# A minibinder on the β-sheet of Strongyloides major sperm protein

The surface this binder covers is a stretch of β-sheet on the major sperm protein of Strongyloides, where hydrophobic side chains lie among lysines and arginines, together with part of the target's C-terminal tail. The binder, 83 residues long, starts with its first helix across that surface and its first strand paired with a target strand.

Target sequence: MENFLLKLKPFDMISFPKPIPGNITSESRLLIKNNGHERVAVKIKCTNNKMFKISPVYSTADVGEARLIRLIFITEHDVPMDGKHHFSIHVVPSPESETVCEAFTSERGKNPLIIRIPIFFEKELNRNNTEDKITYLYNEL

Starting binder: MSLEELMAELFELAVRVALRVERALLRAGLRDFTASIGREGDRILIDADFADGRVIVVTIDRRGTITMRLETPEEARRRKRAR

The two are predicted to dock like this:
Amino acid sequence: MENFLLKLKPFDMISFPKPIPGNITSESRLLIKNNGHERVAVKIKCTNNKMFKISPVYSTADVGEARLIRLIFITEHDVPMDGKHHFSIHVVPSPESETVCEAFTSERGKNPLIIRIPIFFEKELNRNNTEDKITYLYNEL
Amino acid sequence: MSLEELMAELFELAVRVALRVERALLRAGLRDFTASIGREGDRILIDADFADGRVIVVTIDRRGTITMRLETPEEARRRKRAR
């Protein structure tokens, strides 16, 4: 039994800013810190890969290391308001001697730890909340 | 404060620095990198790993001094293997 102690910021939802007219993307960030006892490989998936992009999709994190992930909404799509979208974080133990691809094709990769984080969009730009929200997200990190 | 408490504070600073580095790189049109934050002894390292293997390394020491360097792919591989 592997014990993955991952710290996620944010941990409860990924919130995208309301798309600004003219911008081709709206972006959010996810920090994944490995507070566990062994190196891990990470793969991030989403419910719709036309609407959302992830950079990087694959990464590794040594013990105590954190990864900063860019999460991107493509604004040419209508903002989905149904609450049915999420990112899925797939995690497996990965010794330094292997690649991320090897980790996810191994026996360990058949039963990854999976953490789902729902996606929300800001409904209206609220002057009082926009600067506060950005500051809040960074202060949580 | 203990060394471990100090390193936790420096890690929080490193997250903020990493976000600034990322923003600066993106503004410069450099989009093919990934960012990570790690500890090396009593220092915090922020790596921006580029697709060609070069790495921009930002180091924060226990006194809060911030330095930056560019590593070649070979230098980066050597450093990461030693850890």

All structures and effects described here come from computational prediction, and none has been measured. Each step places mutations in the binder and compares the variant with the parent sequence, meaning the best design up to that point.

## Helix 1 and the strand pairing

Step 1 introduces p.Phe11Ala/p.Leu26Gln, and the predicted hold on the target is far looser. Both positions are on binder helix 1. In the parent, Phe11 rests against target Lys33 and Ala66, while Leu26 lies along target Arg70. The variant has no reliably modelled placement. Alanine removes an aromatic ring and glutamine makes a hydrophobic site polar, so either could cost burial, but their effects cannot be separated.

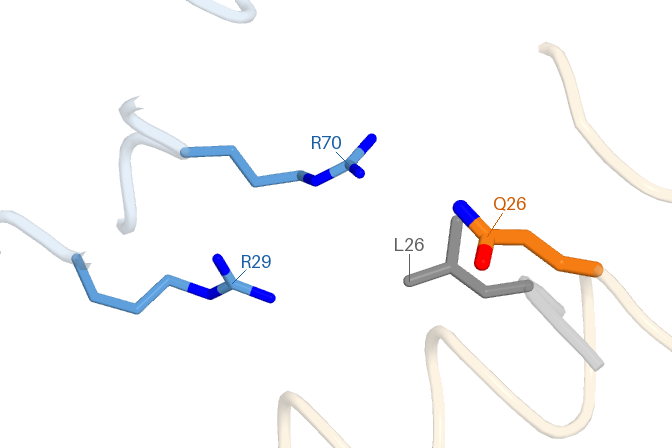
The p.Leu26Gln site beside target Arg29 and Arg70, with the old side chain in gray, the new one in orange and target residues in blue. Each close-up shows one of several predicted models, with close polar atoms joined by dashes; the text counts only contacts that most of the models share.

With p.Glu22Asp/p.Leu26Met in step 2, the computed hold loosens sharply. The parent's Glu22, also on helix 1, forms a salt bridge with target Arg29 and lies against Arg70. Aspartate keeps the charge with a shorter reach, and methionine gives position 26 a more flexible hydrophobic chain. Both look conservative, yet the complex can no longer be modelled with confidence. The loss belongs to the pair.

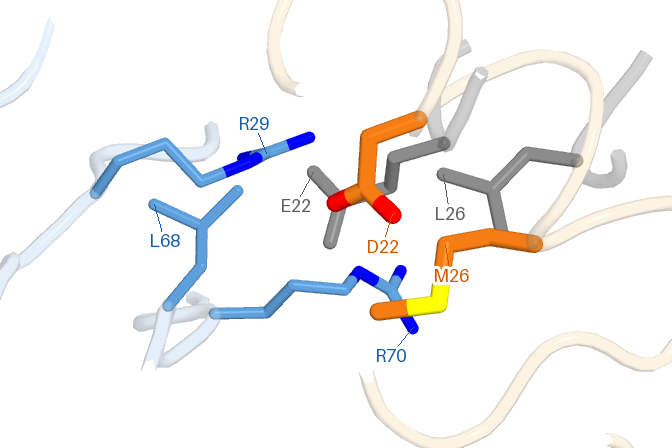
The p.Glu22Asp/p.Leu26Met variant laid onto the parent's pose, with target Arg29, Leu68 and Arg70.

One would expect the p.Arg23Tyr/p.Ile37His variant of step 3 to bind much more weakly than the parent. Binder Arg23, on helix 1, only grazes target Tyr138, whereas Ile37, on strand 1, shares a backbone hydrogen bond with target Ala66. No dependable arrangement emerges for the variant. A polar histidine may support the strand less well than isoleucine, although the tyrosine could equally be responsible.

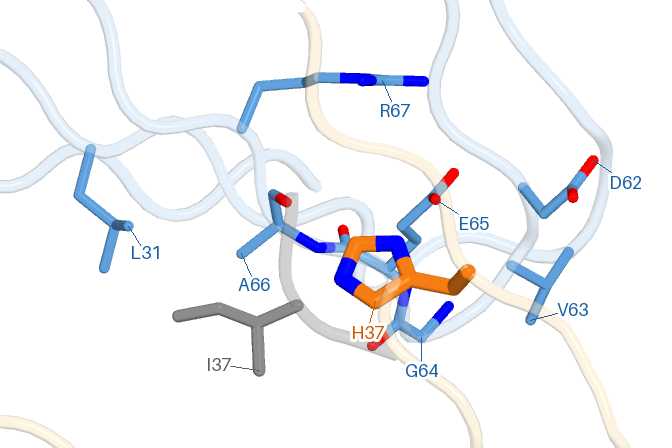
The p.Ile37His mutation laid onto the parent's pose, with target Leu31 and the stretch from Asp62 to Arg67.

Step 4 makes p.Glu22Gln alone, and its predicted effect is a much looser hold. Glutamine is nearly the same size and shape as glutamate, but cannot form a salt bridge with target Arg29. The binder's position on the target becomes uncertain, which suggests that the negative charge beside Arg29 and Arg70 is important.

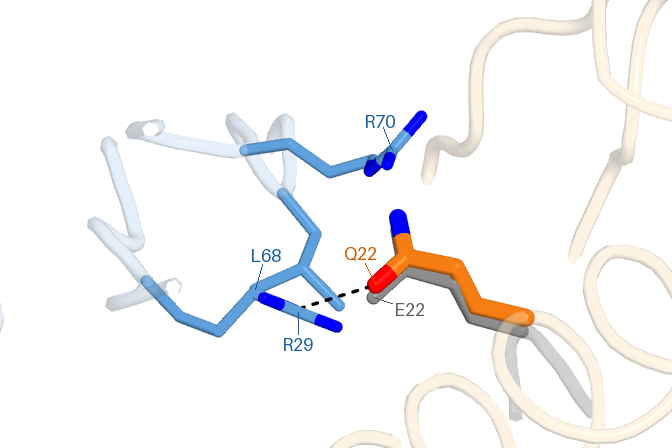
The p.Glu22Gln site with target Arg29, Leu68 and Arg70.

With p.Ile37Met in step 5, the modelled hold loosens. The backbone hydrogen bond to target Ala66 survives, and the methionine side chain now touches that residue too. Elsewhere, binder Asp49 loses its salt bridge with target Arg67. The added contact brings no net benefit. One possible reason is that β-branched isoleucine suits a strand better than either methionine or histidine.

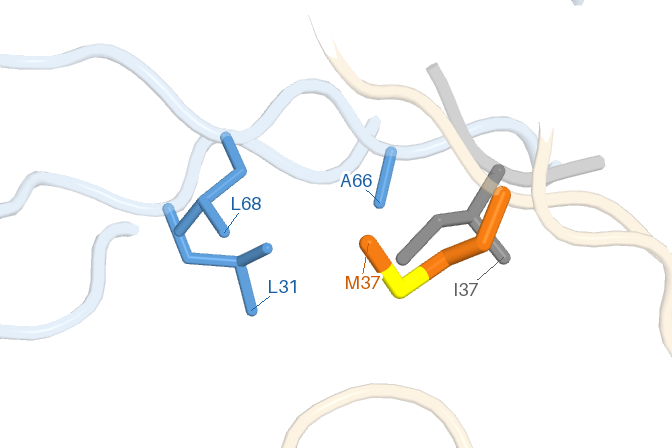
The p.Ile37Met site with target Leu31, Ala66 and Leu68.

## Along helix 1

Step 6 tests p.Glu12Asp, which is expected to bind about as tightly as the parent. Glu12, on binder helix 1, only brushes target Leu141, and the shorter aspartate has no lasting contact with the target. Binder Val15 picks up a contact with target Tyr138. Little appears to depend on the length of this acidic side chain, and the starting design remains the parent.

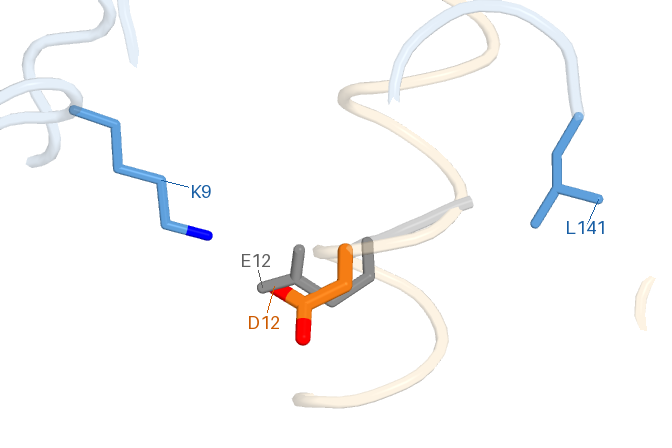
The p.Glu12Asp site with target Lys9 and Leu141.

The mutation in step 7 is p.Val17Ile, and the predicted hold is tighter. Neither valine nor isoleucine at this helix 1 position keeps any contact with the target. Elsewhere, binder Val15 gains target Tyr138 and the salt bridge from binder Asp49 to target Arg67 disappears. These contacts do not readily explain the gain, since the Tyr138 contact also appears in step 6 without benefit. The extra carbon may improve packing within the binder. Ile17 is carried forward in the new parent sequence.

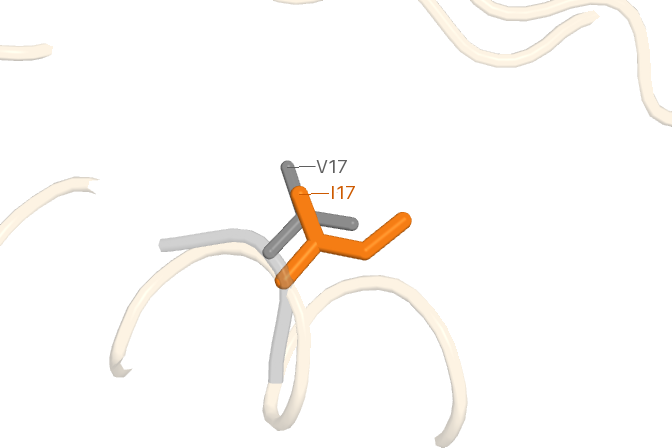
The p.Val17Ile site, with no target residue close enough to be drawn.

With p.Phe11Asn in step 8, the hold is computed to loosen. The phenylalanine's contacts with target Lys33 and Ala66 give way to an asparagine contact with Tyr138, and the binder shifts. Its Glu12 now meets target Thr135, and its Val15 meets Ile134 and Thr135. Meanwhile, binder Val15 and Leu19 leave target Leu31 and Leu68, respectively. The ring thus seems to keep the helix seated on the sheet, a reading consistent with the alanine variant of step 1. The parent keeps Phe11.

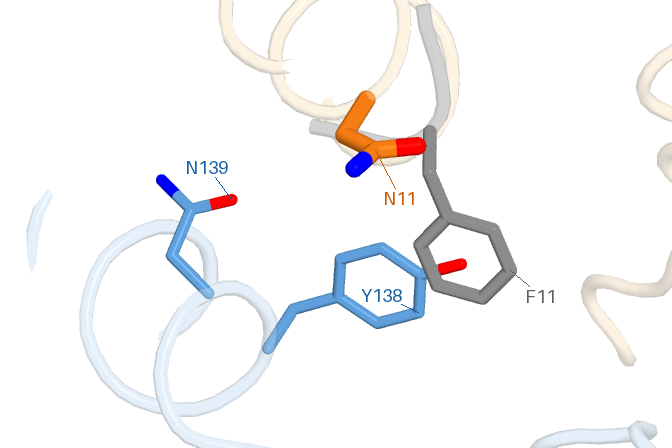
The p.Phe11Asn site with target Tyr138 and Asn139, the old binder laid onto the new pose.

Step 9 applies p.Glu22Gln to the Ile17 parent, and one would expect this variant to bind far more weakly. Once again the salt bridge to target Arg29 is removed, and no trustworthy complex is obtained. Seeing the same result in two backgrounds strengthens the inference that binder position 22 needs its charge.

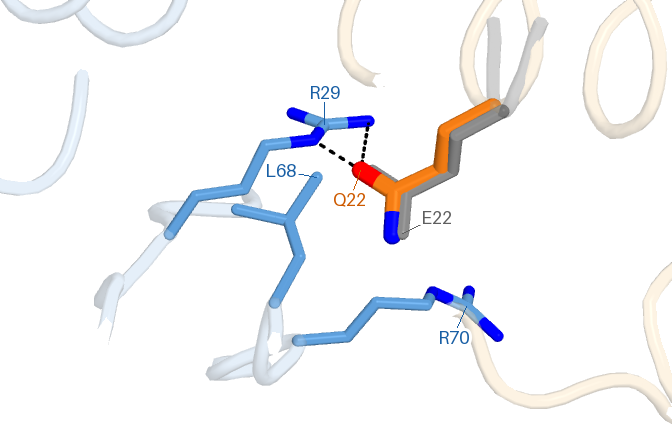
The p.Glu22Gln mutation in the Ile17 background, with target Arg29, Leu68 and Arg70.

## Strand 2 and the helix face near Lys9

In step 10, p.Asp49Arg leaves the predicted hold neither appreciably tighter nor looser. Asp49, on binder strand 2, has only a glancing contact with target Arg67 in this parent, and the arginine has no persistent partner on the target. Even a charge reversal is tolerated, which suggests that this pairing is peripheral. The mutation is not retained.

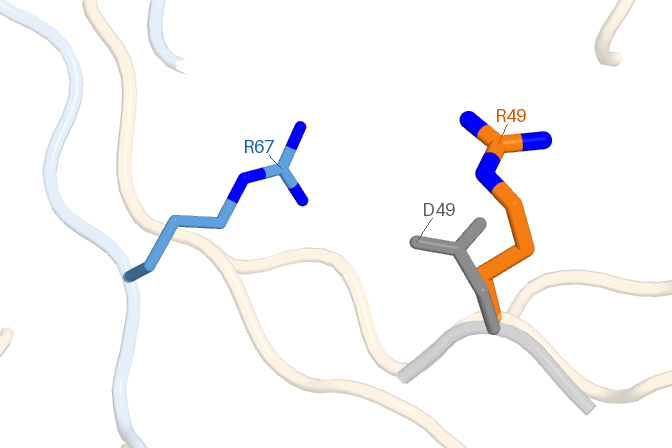
The p.Asp49Arg site with target Arg67.

With p.Val15Trp in step 11, the modelled hold loosens greatly. The parent's Val15, on helix 1, touches target Leu31 and Tyr138. Tryptophan keeps Leu31 but exchanges Tyr138 for Lys9. Binder Leu19 gains a contact with target Arg29, and the salt bridge between binder Asp49 and target Arg67 returns, but these do not compensate. The indole is probably too bulky for a site that valine fits well, and Val15 stays.

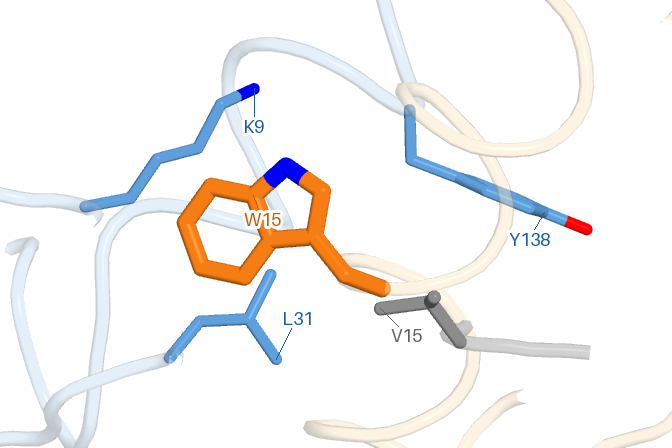
The p.Val15Trp site with target Lys9, Leu31 and Tyr138.

The p.Glu12Leu variant of step 12 is expected to bind more weakly than the parent. In this background, binder Glu12 forms a salt bridge with target Lys9. Leucine gives that up and settles against target Tyr138 and Leu141. Because aspartate is tolerated in step 6 without a lasting contact, the likelier lesson is a general preference for an acidic or polar residue here. The parent is unchanged.

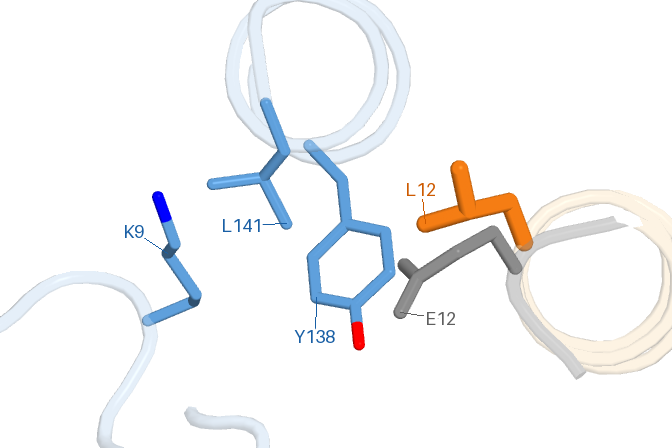
The p.Glu12Leu site with target Lys9, Tyr138 and Leu141.

## Strand 1 and the neighbouring helix

Step 13 brings p.Thr34Ser, with a tighter hold as the predicted effect. Thr34, on binder strand 1, leans against target Pro56, whereas the serine hydrogen-bonds to target Arg67. Binder Asp49 also regains its salt bridge with that arginine. Removing the methyl group plausibly frees the hydroxyl to turn toward a polar partner. Ser34 joins Ile17 in the parent sequence.

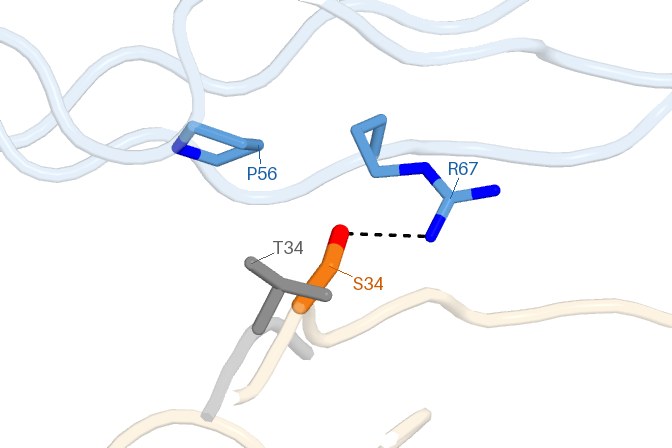
The p.Thr34Ser site with target Pro56 and Arg67.

With p.Leu19Lys/p.Ser34Glu in step 14, the computed hold becomes far looser. In the parent, Leu19 on helix 1 lies against target Leu68 and Ile134, and Ser34 has its hydrogen bond to Arg67. The variant yields no convincing placement. Lysine would put a positive charge into a hydrophobic contact near target Arg29, while glutamate, though complementary in charge to Arg67, may be too long for its site. Neither mutation is tested alone, and both are dropped.

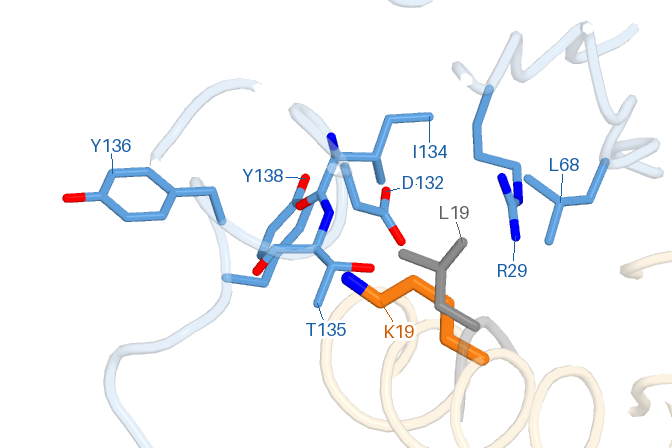
The p.Leu19Lys mutation laid onto the parent's pose, with target residues including Arg29, Leu68, Ile134 and Tyr138.

One would expect the p.Ala35Ile/p.Glu75Gln variant of step 15 to bind more tightly than the parent. On binder strand 1, Ile35 keeps the alanine's backbone hydrogen bond with target Leu68 and adds side-chain contact with it. Binder Glu22 also trades its contact with target Arg70 for one with Leu68. Position 75, on helix 2, has no sustained target contact as either residue. A hydrophobic, strand-favoring isoleucine is the more obvious explanation, but no variant isolates it. Both mutations are carried forward.

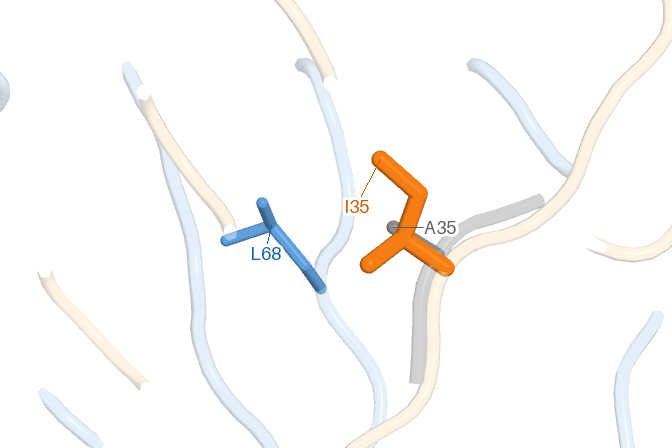
The p.Ala35Ile site with target Leu68.

Step 16 makes p.Glu12Asp in this parent, and the predicted hold is essentially unchanged. The binder's glutamate forms a salt bridge with target Lys9, while the aspartate merely skims Tyr138. That particular bridge therefore seems dispensable when the residue stays acidic. The parent keeps Glu12.

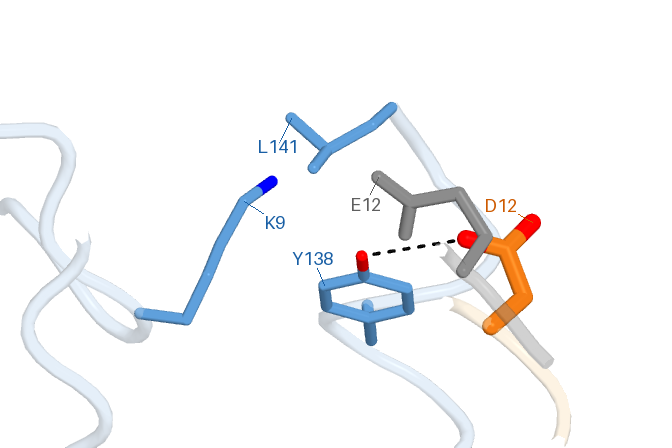
The p.Glu12Asp site with target Lys9, Tyr138 and Leu141.

## The whole interface

The best design is the step 15 sequence, which differs from the start by p.Val17Ile/p.Thr34Ser/p.Ala35Ile/p.Glu75Gln. It is predicted to bind far more tightly than the starting binder, and its interface is modelled with confidence.

Final binder: MSLEELMAELFELAVRIALRVERALLRAGLRDFSISIGREGDRILIDADFADGRVIVVTIDRRGTITMRLETPEQARRRKRAR

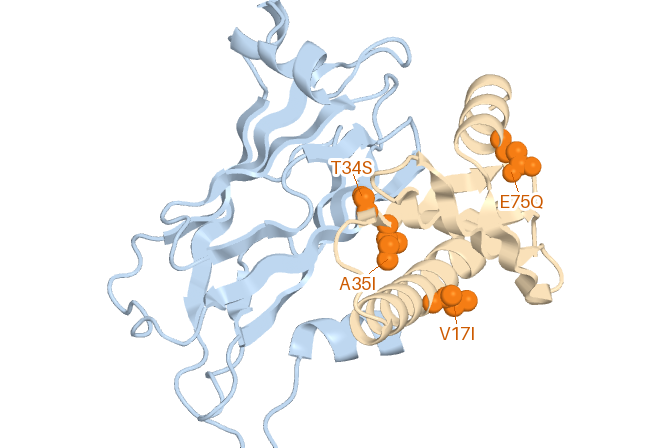
The final complex, with the target in pale blue, the binder in pale orange and the side chains that differ from the start as orange spheres.

On binder helix 1, the predictions favor a glutamate at position 22 facing target Arg29, a large hydrophobic ring at 11 against Lys33 and Ala66, and a compact hydrophobic residue at 15 against Leu31 and Tyr138. Position 12 does well with either acid. Leucines at 19 and 26, covering target Leu68 and Arg70, are worth keeping, although they are only tested in paired mutations. Isoleucine is favored over valine at 17, apparently through an indirect effect.

On binder strand 1, the favored designs preserve the backbone pairing of positions 35 and 37 with target Leu68 and Ala66. They carry isoleucine at both, with the evidence at 35 shared with Gln75, and a serine at 34 that can hydrogen-bond to target Arg67. The charge at binder position 49 appears to matter little.

The predictions argue against neutralizing Glu22, making position 11 small and polar, crowding position 15 with tryptophan, or placing leucine at 12 or methionine at 37. Several of these mutations create new contacts and are still expected to weaken binding, so an added contact is not enough reason to keep a mutation on this target.